Researcher: The target is a bacterial TrmB N-terminal domain-containing transcription regulator.

Target sequence: MYSELLQELNLSPNEAKIYEGMLSTGESNASVIALRSNVPRRNVYDALNRLIEKGLVYKIVGTGENLFQAVHPNKLLDLLKEKEKWLTTKLPELRDLYESDPPLKAAFIYSGVEGYKNYHSDLLRVSQKEEVFFLGAKSLWNSPQVNKSFRVNYLKEFEKRKVPYYTLFDPGVLRELPEVVQNAKGEYKVLPDQYATQGLVDIFGDYVVTFSGVHPGRFDDNIRIFIIIDKDLANTYRAWFKMIWDLLPGNSWDQTQKNMLLKKK

Starting minibinder: QRYSIKSEKSLDEFLKVARDYSFKDFEEARKLRKKSDSNSDSDSDDFDDKLDYLLELAIKDFFEPMQFLKELALKFIQRDS

Co-folded model of the target and the binder:
């Protein structure tokens, strides 16, 4: 029984019964269809006409009798793909209506696991043209409260960004999740052990973002994400990030930025 | 859930505090960094001591002000609600 699935694909209850019943009948008249689908004959013609309009049934032409046949079930997937393509084509217009530009100034808090997920969706969207600076990074996407599908999709979509990002890892990540550091693809350094902190700061565009209830590789149920949008503050915190970068062993900030420009070529 | 500072007056007041707190400490660290750069001929032990101090200053003054600003923003949010 596939009626629930077919109704989720925008078929009425009668349309779902008729389409499912027709999968095994081949070319059939309305009487056979009514019998096989357990739909009253009075209701069959209306449902068949709607299924024809949806492209899921076709009428056999050139016979003396009205015969119908279900379209192959692959059509259900094709119709979903067509809807996805149409939405994708129109999505830029819908985004423009949404007032997608961040406000010039704001201060707010997200909380909980859903707040974390929503922040990372916003980060991906807002930072498409902005360098991202992760200070005291704890790799929170690795938390057990985040399922594997979200983690994989986030890492994949974040690495598709064409704008560079830079990471100063909390030393706890190196100790507890060394494979995260080994597999890091952006430019990074690790903070010394004595400078492990309970907080972290993300900086991108005019955003300065800090977290509470966080630990290397995980976060508490009471996680809070504090977001400030202010150009002058973000510029100051980026300058702090770059000063810390230059105080640590390895390439200076200027050399790191030069190397990233060469890699783009 | 999302909690925000709604009043433009409260937001401007909060941001002024945030900027004043962050800019003062940054300018002091920048001055210390310039002095360290002009003394780059120091022995490695002296260089390590100055580097450790600058790192401690930078990390403390970066993370502690963010905690203060978070607590201050919560007070403004409660006042406006």

Modeller: All the structures and binding outcomes here are computed predictions, not measurements.

Researcher: What does L15M do to the starting design?

Modeller: It scores far below it. The binder's Leu15, in the first helix, rests against target Lys105 and Asp230, but with methionine the complex cannot be placed reliably. Branched leucine may fit better than a flexible chain, though the contacts don't explain so large a drop.

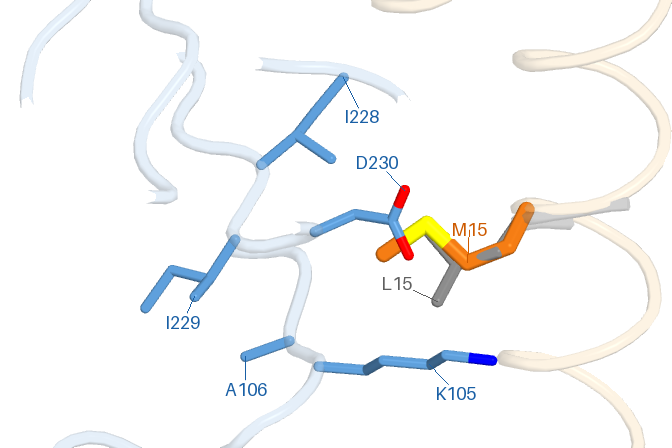
L15M beside target Lys105 and Asp230, with the old side chain gray, the new one orange and target residues blue. Dashes in these pictures mark polar contacts in a single prediction; only those that persist from model to model count as bonds in the text.

Researcher: And D12W/R19A/L51K?

Modeller: This mutant also scores far below the start, with no dependable binding arrangement. Originally, binder Asp12 grazes target Lys105, Arg19 forms a salt bridge with target Asp230, and Leu51 meets target Leu247. Losing the bridge or putting charge against leucine could hurt, but the swaps can't be judged separately.

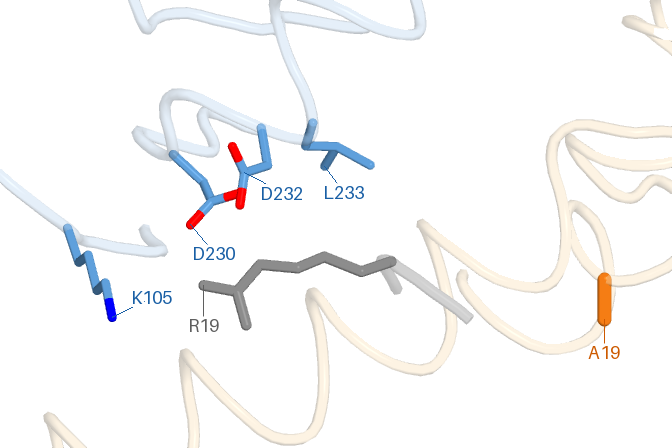
R19A laid onto the earlier design's pose, near target Lys105 and Asp230.

Researcher: What about L11Q?

Modeller: It is expected to be a weaker binder than the start. Leu11 in the first helix nestles against target Lys105, Ala106 and Ala107, which glutamine only brushes. Some second-helix contacts also disappear. The patch seems to prefer a hydrophobic side chain.

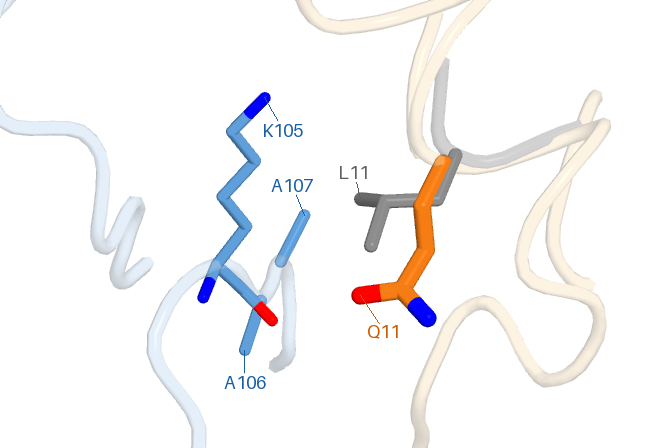
L11Q beside target Lys105, Ala106 and Ala107.

Researcher: How does K70Q fare?

Modeller: It scores above the start and becomes the running best. Lys70, in the binder's second helix, hydrogen-bonds to target Ser212 and leans on Phe226. Glutamine keeps Phe226 and bonds instead to Thr210 and the Phe211 backbone. Its neutral amide can both donate and accept hydrogen bonds, which probably suits this strand.

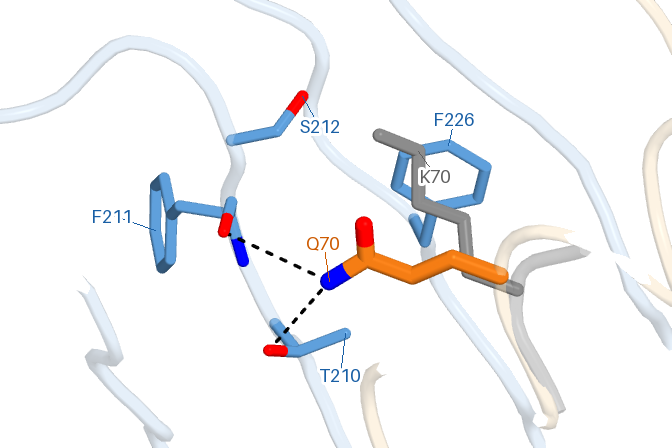
K70Q among target Thr210, Phe211, Ser212 and Phe226.

Researcher: What happens with A29L?

Modeller: The mutant is expected to be a stronger binder than the running best, so the swap stays alongside K70Q. Ala29 in the first helix hardly reaches target Met243, whereas leucine meets both Met243 and Trp240. It likely covers hydrophobic surface that alanine leaves open.

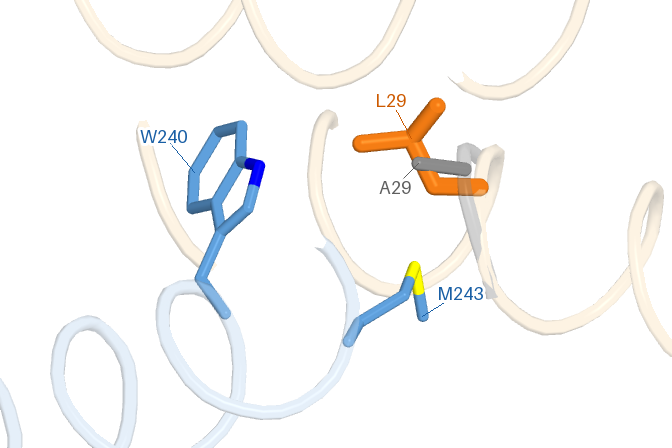
A29L beside target Trp240 and Met243.

Researcher: And R2K/S22A/A73Q?

Modeller: Together they score above the running best, and all three carry forward. Lys2 lies against target Phe108 and Tyr110, as arginine does. Ala22 stays against target Tyr237 without serine's hydrogen bond. Gln73 keeps alanine's contact with target Phe226, adds Ala107 and Ile109, and hydrogen-bonds to the backbone of Phe108 and Ile227. Those bonds could help, but no mutant isolates their contribution.

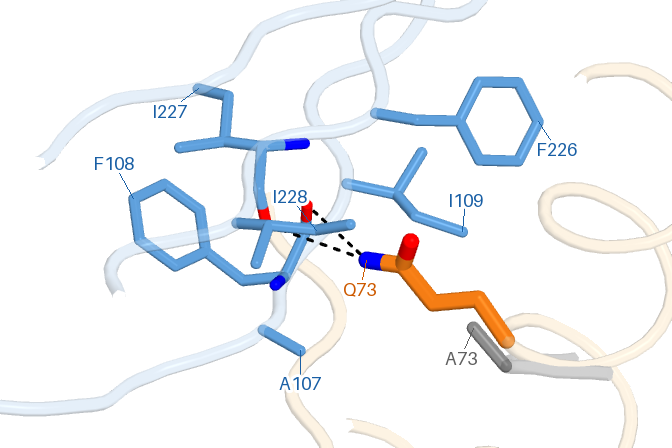
A73Q among target Ala107, Phe108, Ile109, Phe226 and Ile227.

Researcher: What does Y3I change?

Modeller: It scores level with the running best and isn't kept. Tyr3, in the binder's strand, makes a backbone hydrogen bond with target Ile109. Isoleucine preserves it and adds side-chain contact there, so the backbone pairing may be what counts.

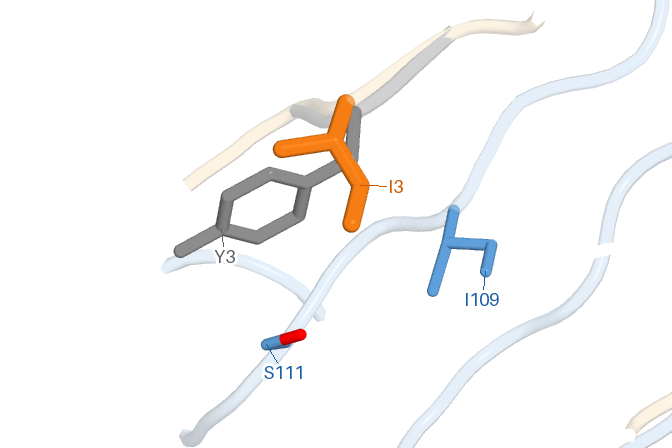
Y3I beside target Ile109 and Ser111.

Researcher: What about Y3I/S4Q/A18L?

Modeller: Predicted binding is about unchanged, so the running best stands. Ile3 behaves as before. Gln4 settles against target Phe108, which serine only skims, and Leu18 meets target Ile228 and Leu233, where alanine just grazes Leu233. Meanwhile binder Gln73 loses its contact with target Ala107 and its bond to Ile227, perhaps offsetting the gains.

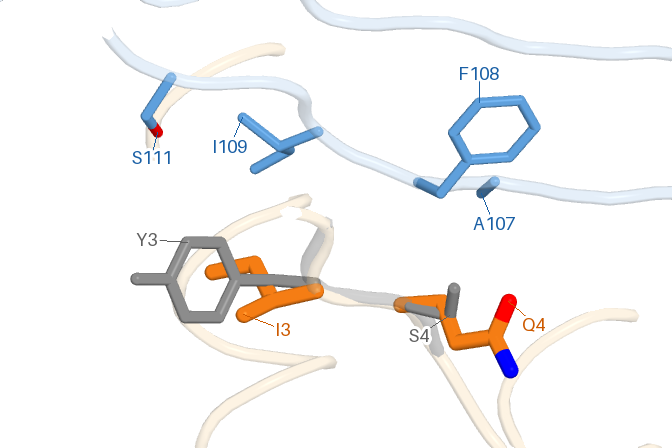
Y3I/S4Q along target Ala107, Phe108 and Ile109.

Researcher: How does L74E do?

Modeller: It scores about the same as the running best, and leucine stays. Leu74, late in the second helix, touches target Ile109, Arg224 and Phe226. Glutamate gives up Ile109, keeps Phe226 and forms a salt bridge with Arg224. The charge pair may roughly repay the lost hydrophobic contact.

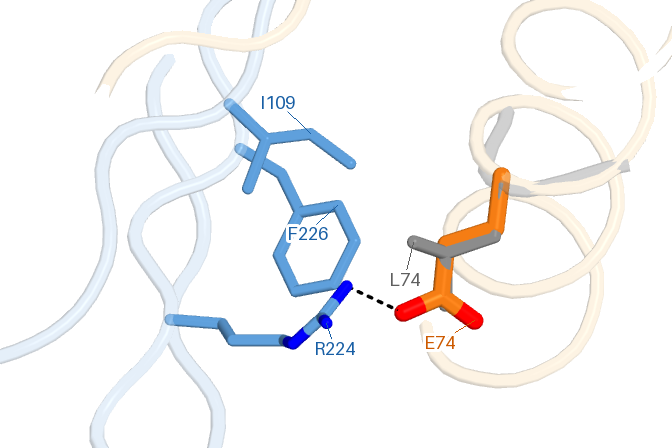
L74E among target Ile109, Arg224 and Phe226.

Researcher: And I5Y/E56M/M66D?

Modeller: It scores far below the running best, and how it would dock is uncertain. Before the swaps, binder Ile5 touches target Ala107 and pairs with its backbone, Glu56 rests on target Tyr195, and Met66 sits among target Val201, Thr210 and Tyr237. Burying aspartate in that largely nonpolar site would be costly, though the other swaps may share the blame.

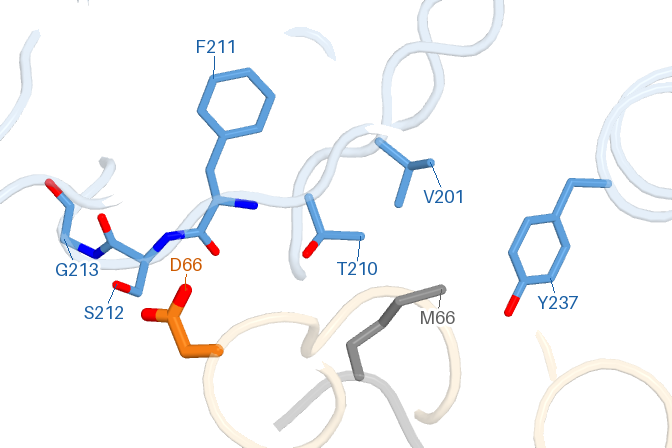
M66D laid onto the earlier design's pose, near target Val201, Thr210 and Tyr237.

Researcher: What comes of P65F?

Modeller: It ties with the running best and isn't adopted. Pro65 in the second helix makes no lasting target contact, while phenylalanine reaches target Tyr237 and Trp240. However, binder Ala22 loses Tyr237 and other contacts shift, so the ring may mostly redistribute packing.

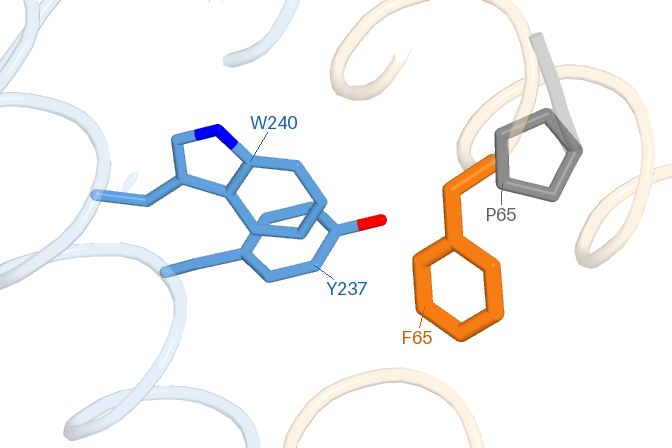
P65F beside target Tyr237 and Trp240.

Researcher: What about Y3L/I5V/D61Y?

Modeller: The mutant scores on a par with the running best, which stays. Leu3 and Val5 preserve the backbone bonds to target Ile109 and Ala107, Val5 still touches Ala107, and Tyr61 lies against target Trp240 as aspartate does. Unchanged partners fit the unchanged prediction.

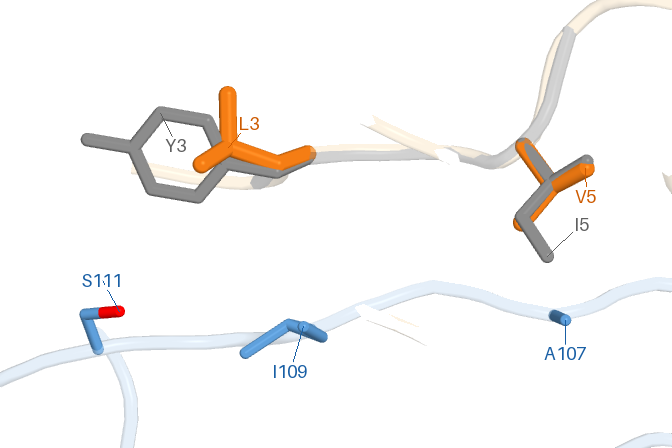
Y3L/I5V beside target Ala107 and Ile109.

Researcher: And I59F?

Modeller: This one is expected to be a weaker binder than the running best. Ile59 in the second helix fits against target Tyr195 and Ile244. Phenylalanine retains both and adds Leu191, so the contacts don't explain the decline. The rigid ring may fit the space less comfortably.

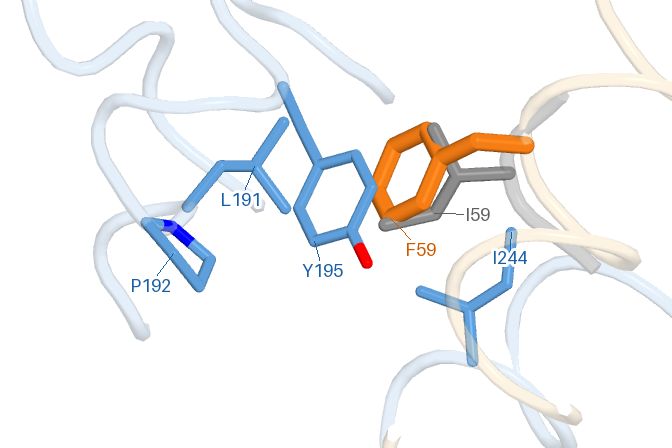
I59F among target Leu191, Tyr195 and Ile244.

Researcher: How does A18L fare alone?

Modeller: It scores much like the running best and is left out. Leucine again extends from the first helix to target Ile228 and Leu233, and binder Gln73 again loses target Ala107 and its Ile227 bond. That trade therefore appears to come from A18L itself.

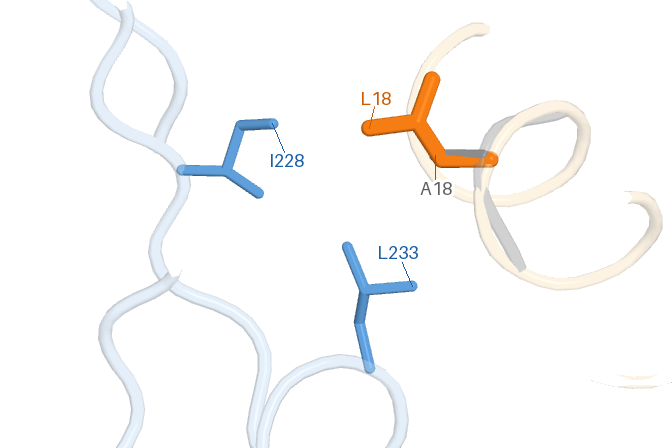
A18L beside target Ile228 and Leu233.

Researcher: What does R30Q do?

Modeller: Predicted binding holds steady, and arginine is retained. Arg30 in the first helix lies against target Met243, while the shorter glutamine scarcely reaches it. That contact seems to contribute little.

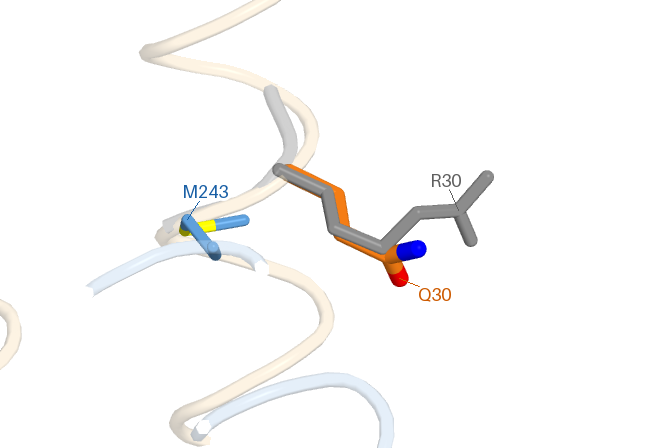
R30Q beside target Met243.

Researcher: And I59V/F62I/Q70F?

Modeller: It is expected to be a much weaker binder than the running best. Val59 keeps target Tyr195 but loses Ile244. Ile62 keeps target Leu135 and Trp240 but misses Val201 and Tyr237, which phenylalanine reaches. Phe70 still meets target Phe226 but cannot make glutamine's bonds to Thr210 and Phe211. Binder Leu29 also loses target Trp240. Thinner packing and lost hydrogen bonds may both contribute, in unknown shares.

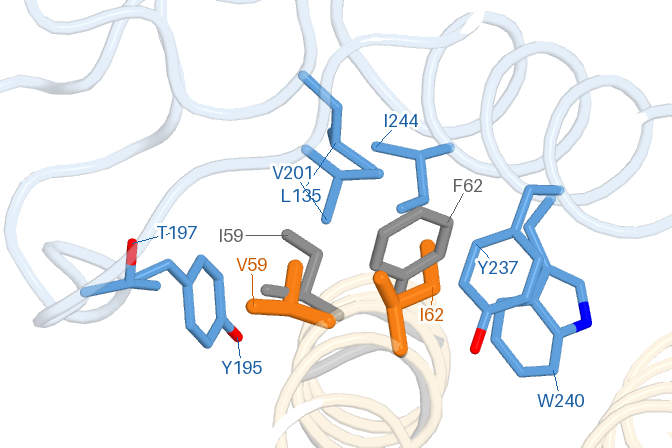
I59V/F62I among target Leu135, Tyr195, Val201, Tyr237, Trp240 and Ile244.

Researcher: Which design is best overall?

Modeller: The one carrying R2K/S22A/A29L/K70Q/A73Q. It scores far above the start, with a confidently predicted interface.

Final sequence: QKYSIKSEKSLDEFLKVARDYAFKDFEELRKLRKKSDSNSDSDSDDFDDKLDYLLELAIKDFFEPMQFLQELQLKFIQRDS

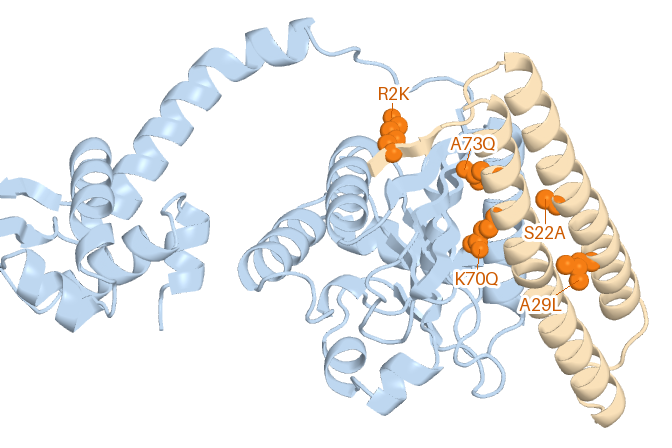
The final complex, with the target pale blue, the binder pale orange and side chains that differ from the start as orange spheres.

Researcher: So what does this target want from a binder?

Modeller: The predictions favor a short strand and two helices. Binder residues 1, 3 and 5 pair through their backbones with target Ser111, Ile109 and Ala107, and position 3 accepts several side chains.

In the first helix, they favor leucine at 11 and 15, near target Lys105, and at 29, against target Trp240 and Met243, which binder Phe26 also covers. In the second, they favor isoleucine at 59, against target Tyr195 and Ile244, and glutamine at 70, bonding to target Thr210 and Phe211. Phe62 and Met66 near target Val201 and Tyr237, Gln73 against the target's strands, and Arg19 opposite target Asp230 also look worth keeping, though each is only tested alongside other swaps.

They disfavor glutamine at 11, methionine at 15 and phenylalanine at 59, and, less certainly, charge at 66 or smaller side chains at 59 and 62. Extra bulk at 18 or 65 and a salt bridge at 74 bring no predicted gain, so a new contact has to be weighed against those it displaces.